# Reading the interface of a uL13 minibinder

The target is large ribosomal subunit protein uL13 from Chloroflexus aurantiacus.

Target sequence: MKTYHQKPTEVQRDWYVIDASGKVLGRLATQISTLLRGKHKPTFTPSIDGGDFVIVVNAEKIVLTGRKPDQKIYYRHTGYPGGIKATPYKMMLAKHPDRILRLAVKRMLPKNRMGRRLLSKLRIYAGPNHPHAAQQPKPYIPRW

Starting minibinder: MSEEKKEIIKILKIMLYELEEESFELMSKKDKNPEKEQEYEAEIEIVNDEMDILDEIKRILRQ

Every structure and change in binding described here comes from computer prediction, with nothing measured at the bench.

## The two helices and the arginines they face

What happens with M27H+N48M, one edit in each binder helix? The mutant underperforms in silico. In helix 1, M27 rests against target R102, L119 and S120, and histidine loses L119. In helix 2, methionine at 48 touches target R116 and R117 but gives up asparagine's hydrogen bond to R116. Binder K30 and D31 also lose polar contacts, so the cost may extend beyond the edited sites. The starting design remains the parent sequence, which changes only when a mutant outranks it.

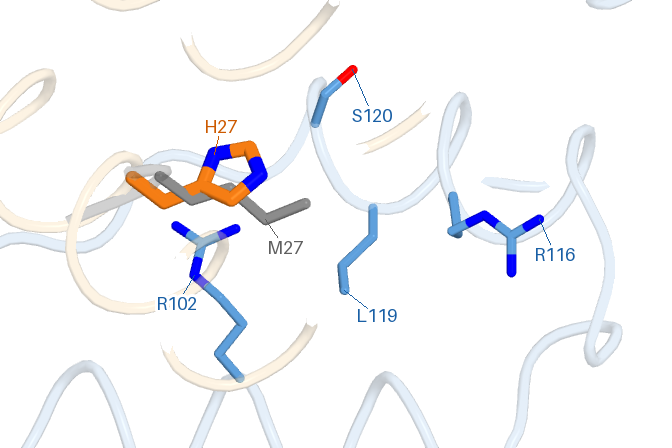
M27H near target R102, L119 and S120, with the old side chain gray, the new one orange and target residues blue. Dashes in these pictures mark polar contacts in a single prediction; a bond that most other predictions lack is treated as absent in the text.

How does E21Q+D31S fare? It ranks worse. Binder E21 forms a salt bridge with target R99 and a hydrogen bond with Y74, whereas glutamine only grazes them. Serine at 31 keeps a hydrogen bond to the target's I124 backbone but cannot replace aspartate's salt bridges with R102 and R123. Lost charge pairing is a plausible cause.

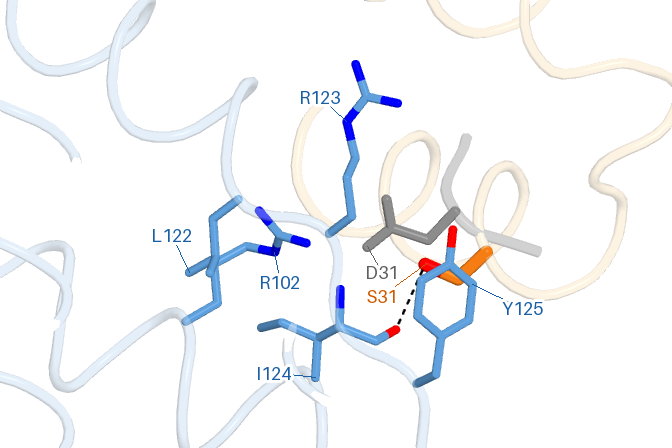
D31S among target R102, R123, I124 and Y125.

What about N48E+D52L, both in helix 2? This pair is predicted to diminish binding sharply. In the parent sequence, D52 pairs with target R113 and R116, which leucine cannot do. The mutant has no reliable modelled placement, so we can only infer that a new acid at 48 fails to make up for the one removed.

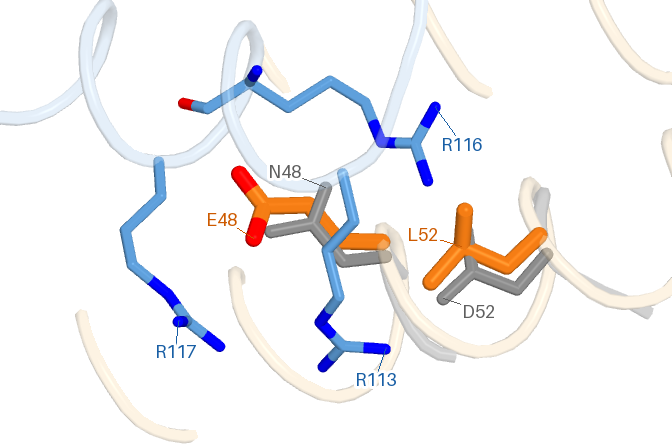
N48E and D52L laid onto the parent's pose beside target R113, R116 and R117.

Where does E21N+D31H land? It is far inferior by the score, and its position on the target is uncertain. Both acids are gone again, and histidine brings a bulky ring to the spot where aspartate meets target R102 and R123. Charge and fit may both suffer.

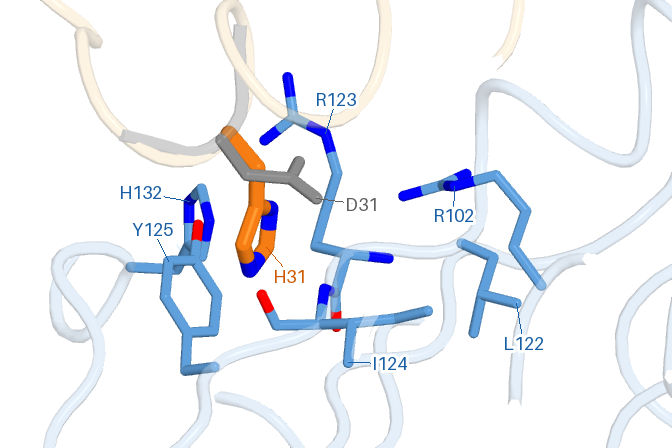
D31H overlaid on the parent's pose, near target R102, R123, Y125 and H132.

And if the edits are D31V+D52Y? The mutant ranks far worse, with no trustworthy complex to inspect. Each helix loses an aspartate that engages target arginines, R102 and R123 for D31, R113 and R116 for D52. Uncharged replacements presumably leave these basic patches poorly matched.

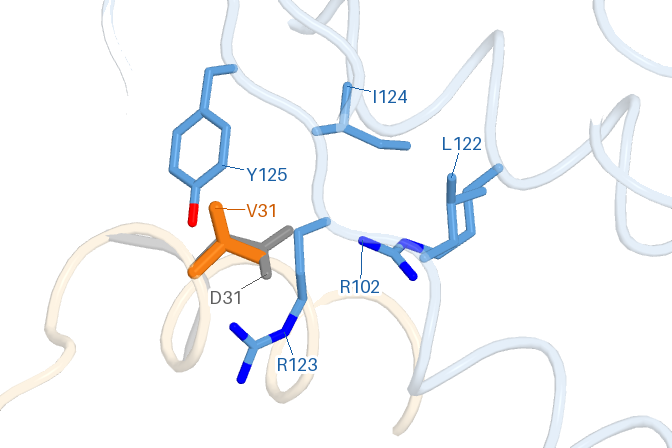
D31V placed on the parent's pose, with target R102, R123 and Y125.

What does N48S+D55M do? It is predicted to boost binding and becomes the parent sequence. The smaller serine keeps the hydrogen bond to target R116, while methionine at 55 surrenders a salt bridge and hardly reaches that arginine. Elsewhere, binder K30 gains a hydrogen bond to target S120. These contacts do not clearly explain the gain, but they suggest that some salt bridges are dispensable.

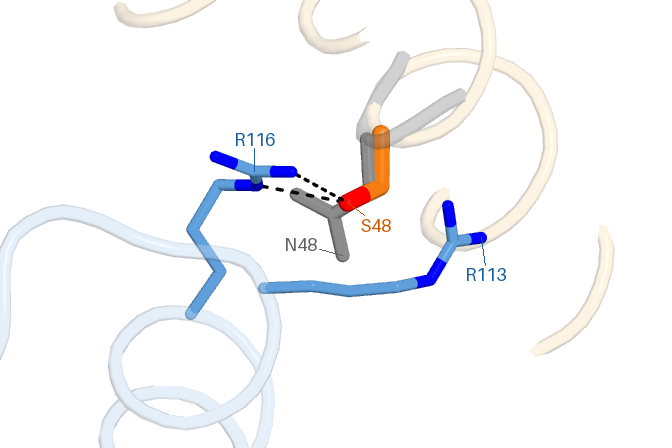
N48S beside target R113 and R116.

## Along the face of helix 1

How does Y17D+K30R compare with that parent? It outperforms it in silico, and both edits carry forward. Binder Y17 lies against target R76 and H77 and bonds to the Y75 backbone, while aspartate merely brushes H77. Arginine at 30 preserves lysine's hydrogen bonds to target S120 and its packing against R123, despite the positive charges of R102 and R123 close by. Binder E41 gains a salt bridge to R123, although M27 and D31 each give up some contact. That bridge, or added negative charge near a basic surface, may help, but neither edit can be credited alone.

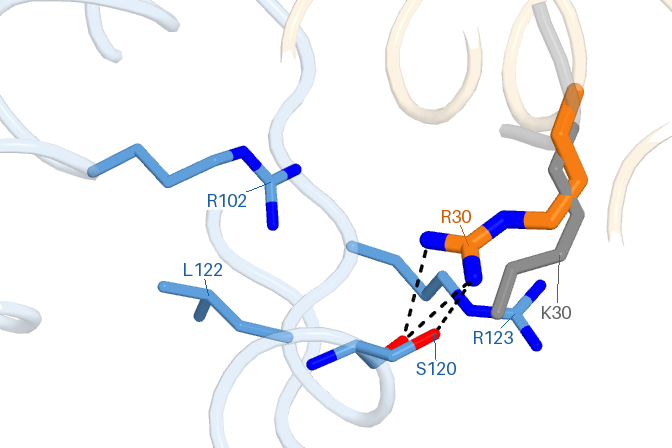
K30R with target R102, S120 and R123.

What comes of the aromatic pair E21W+R30Y? The mutant underperforms badly in silico and cannot be placed with confidence. Tryptophan cannot pair with target R99 as glutamate does, and tyrosine may be unable to reproduce arginine's hydrogen bonds to target S120. Either ring could also be awkward to accommodate.

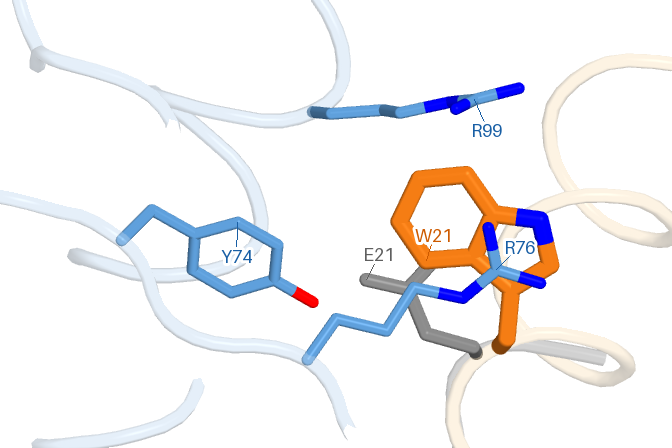
E21W near target Y74, R76 and R99.

What would you expect from M27Q+R30A? It ranks much worse, and the predicted arrangement is unreliable. Alanine lacks the reach and side-chain hydrogen bond donors that binder R30 offers target S120. Glutamine puts a polar amide where M27 lies against target R102 and S120. Together they probably undermine the same small patch.

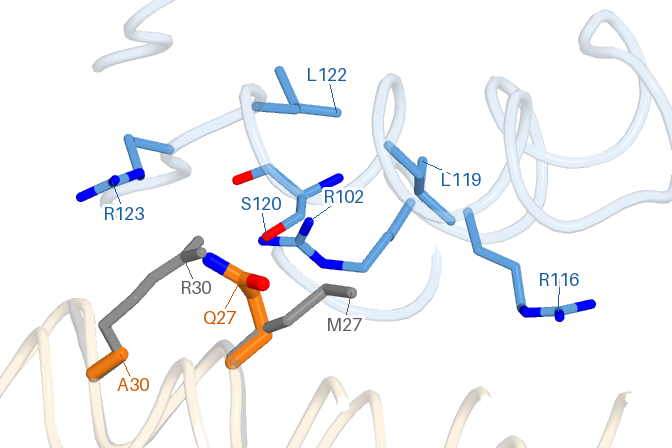
M27Q and R30A superimposed on the parent's pose, facing target R102, S120 and R123.

How about shortening two acids with E18D+E21D? The mutant is about level by the score, so the parent sequence stays. At binder position 18, contact with target H77 fades. At 21, aspartate loses the hydrogen bond to target Y74, keeps the R99 salt bridge and adds one to R76. The changes may offset each other, or simply matter little.

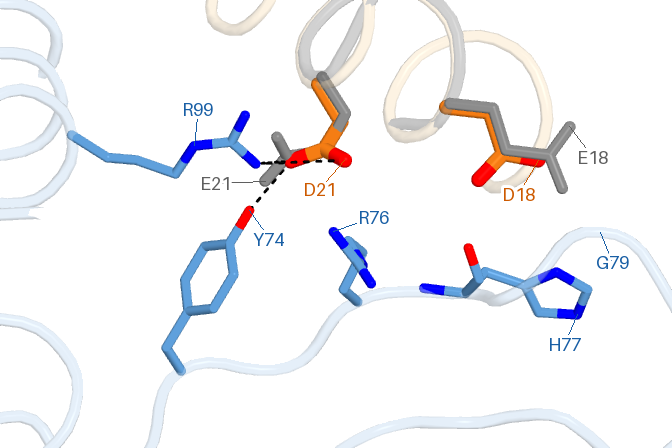
E18D and E21D alongside target Y74, R76, H77 and R99.

Where does I14Q+E21L fall? It ranks about the same as the parent sequence and is not kept. Glutamine at 14 touches target H77, as isoleucine does. Leucine at 21 still leans on target R76, without the bonds to Y74 and R99. Position 21 can evidently do without a charge here, which shifts suspicion toward the partner edits in earlier mutants that lost this acid.

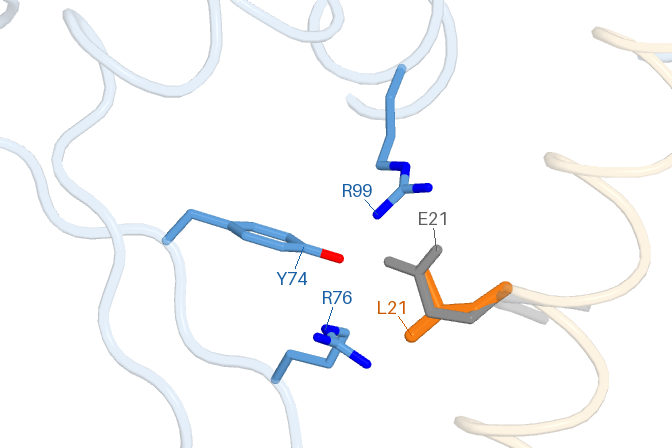
E21L beside target Y74, R76 and R99.

## The charged patches across the interface

What follows from E21A+D52N? It is predicted to diminish binding greatly, and no dependable binding mode emerges. Alanine removes most of the side chain that meets target R76. Asparagine keeps roughly the shape of D52 but offers target R113 and R116 no charge. Since position 21 tolerates leucine, D52N is the likelier cause, though it is not tested alone.

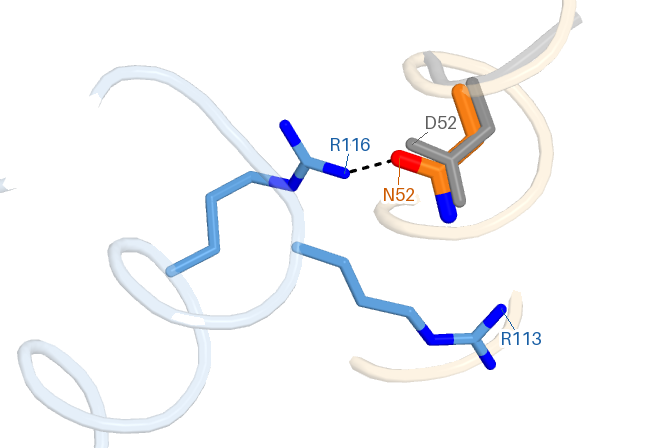
D52N with target R113 and R116.

What if an acid moves along helix 1, as in S28D+D31S? The result is inferior by the score. Binder S28 hydrogen-bonds to target D98, and aspartate there sets two negative charges side by side. Serine at 31 still touches target Y125 but loses the bridges to R102 and R123. Binder E21 gains a bridge to target R76, which does not rescue the mutant. Even on this basic surface, an acid's location seems to matter.

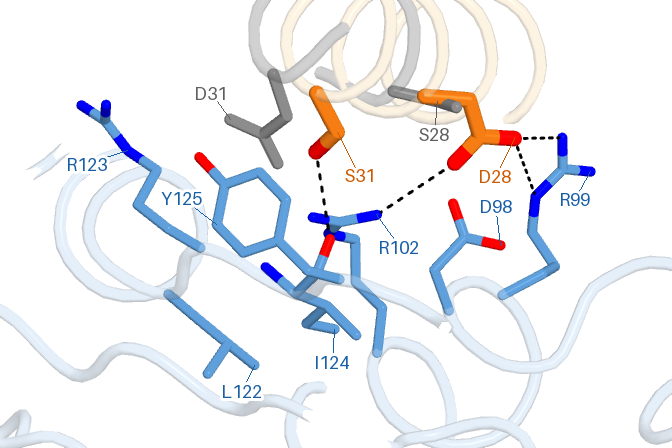
S28D and D31S near target D98, R102, R123 and Y125.

How does helix 2 respond to D49Y+M51Y? The mutant underperforms in silico. Tyrosine at 51 lies against target R116 as methionine does, but tyrosine at 49 finds no lasting partner in place of the salt bridge to target R113. Binder R30 also loses a hydrogen bond to target S120, while binder D17 gains one to H77. The missing acid is a reasonable suspect.

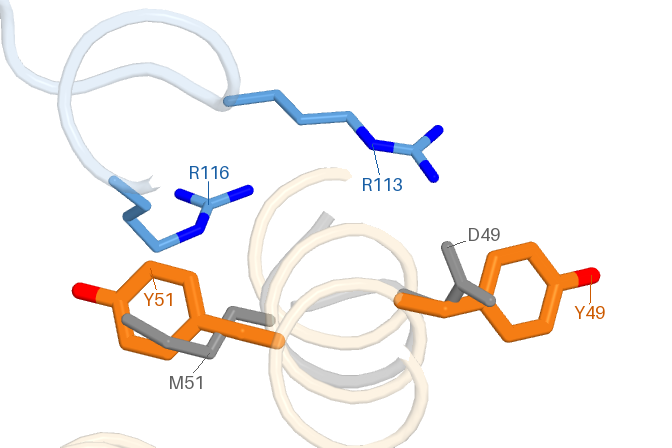
D49Y and M51Y facing target R113 and R116.

What is the effect of E37D+D52M? It ranks far worse. The shorter acid at 37 no longer reaches target R123, and methionine at 52 holds neither R113 nor R116. The binder shifts, so that its F24 leaves target L119, its E45 leaves R113, and its R30 loses a hydrogen bond to S120. The original acids may help hold the helices in register.

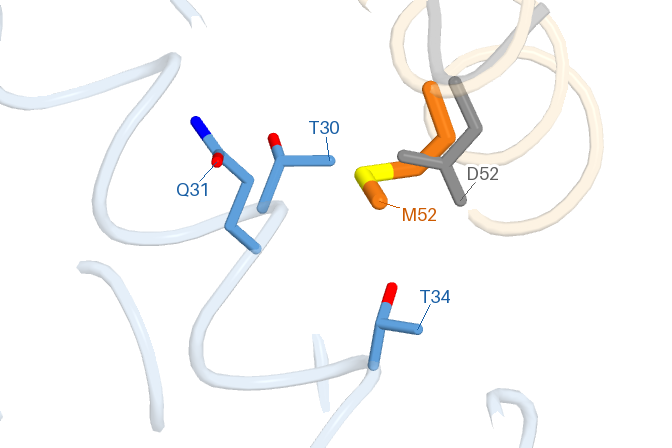
D52M with the old binder laid onto the new pose, showing target T30, Q31 and T34.

What should we make of E20N+R30K? It is much inferior by the score, and its docking is uncertain. Binder E20 lies along target K106 and pairs with its charge, a salt bridge that asparagine cannot form. Because lysine at 30 works in earlier parents, E20N looks more responsible, although the reversion may cost something too.

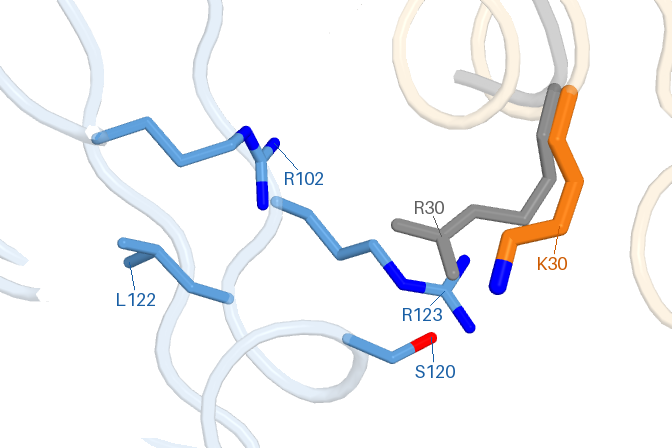
R30K laid onto the parent's pose near target R102, S120 and R123.

How does E21R+D52E turn out? It is predicted to diminish binding severely, leaving no credible placement. Arginine at 21 would face target R76 and R99, inviting repulsion. Glutamate at 52 keeps the charge but extends it farther, perhaps spoiling the geometry with target R113 and R116. This pair cannot tell us whether glutamate alone would be tolerated.

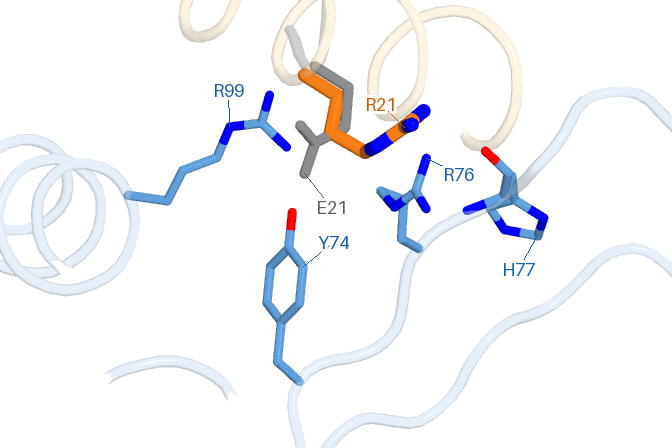
E21R overlaid on the parent's pose among target Y74, R76, H77 and R99.

And E18Q+D52V? This mutant underperforms by a wide margin in silico. Glutamine at 18 maintains contact with target H77. Valine at 52 touches target R113, but the salt bridges to R113 and R116 vanish, as do hydrogen bonds from binder S48 to R116 and from binder R30 to S120. The contacts again point toward the loss of D52.

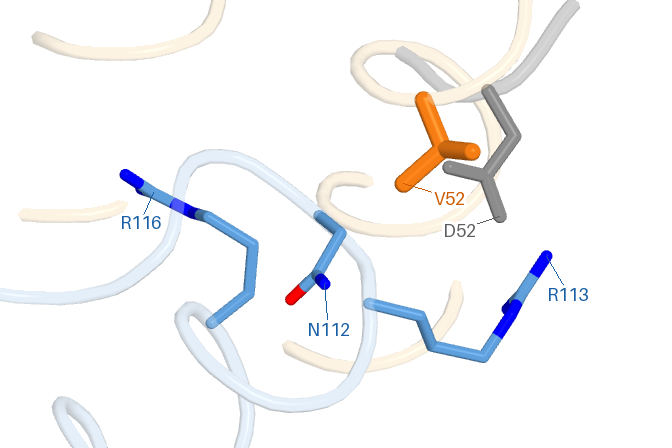
D52V beside target N112, R113 and R116.

## Helix 1 and the connecting loop

What happens with E21D+P34I? It is superior by the score and becomes the parent sequence. Aspartate at 21 again trades the hydrogen bond to target Y74 for a salt bridge to R76, while retaining R99. In the binder's loop, proline touches target P131, and isoleucine reaches H132 as well. Since E21D makes little difference when paired with E18D, the broader loop contact is an attractive explanation, though neither edit is isolated.

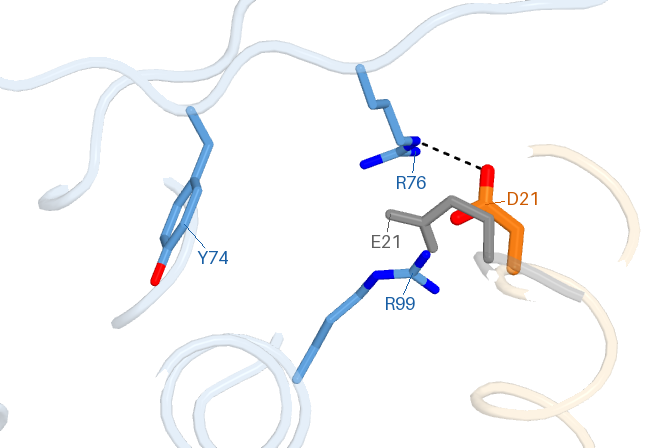
E21D with target Y74, R76 and R99.

## The whole interface

The best design carries Y17D+E21D+K30R+P34I+N48S+D55M. It ranks far better than the starting design, and its interface is predicted with confidence.

Final sequence: MSEEKKEIIKILKIMLDELEDESFELMSKRDKNIEKEQEYEAEIEIVSDEMDILMEIKRILRQ

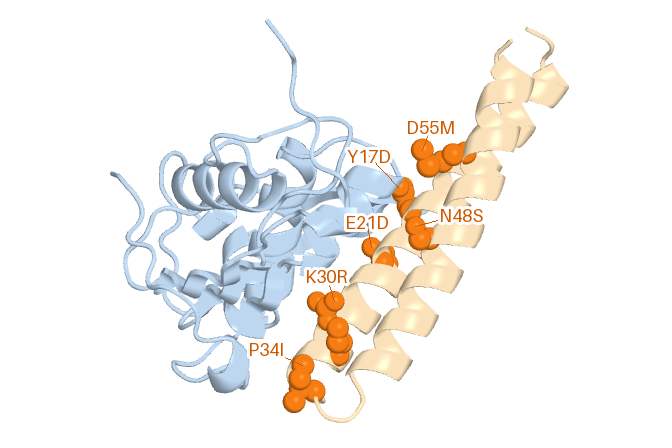
The final complex, with the target pale blue, the binder pale orange and side chains that differ from the start as orange spheres.

So what does this target want from a binder? The predictions favor well-placed acids: binder D52 against target R113 and R116, D31 against R102 and R123, and probably E20 against K106. Every mutant that alters one of these ranks lower, though always with a second edit present. Binder E37 and E41 add charge pairing at target R123, as E45 and D49 do at R113.

Between the charges, the modelled interface rests on hydrophobic side chains. Binder F24, never edited, sits against target L103 and L119, M27 against R102 and S120, and I34 against P131 and H132. The favored design also has a long hydrogen bond donor at 30 for target S120, and small polar residues at 28 and 48 for D98 and R116. Position 21 accepts either acid or leucine, and the original contacts at 17 and 55 appear expendable.

The predictions argue against removing the acids at binder positions 20, 31, 49 and 52, shortening the one at 37, or putting alanine or tyrosine at 30. They also disfavor an acid at 28 beside target D98, and a positive charge at 21 opposite target R76 and R99.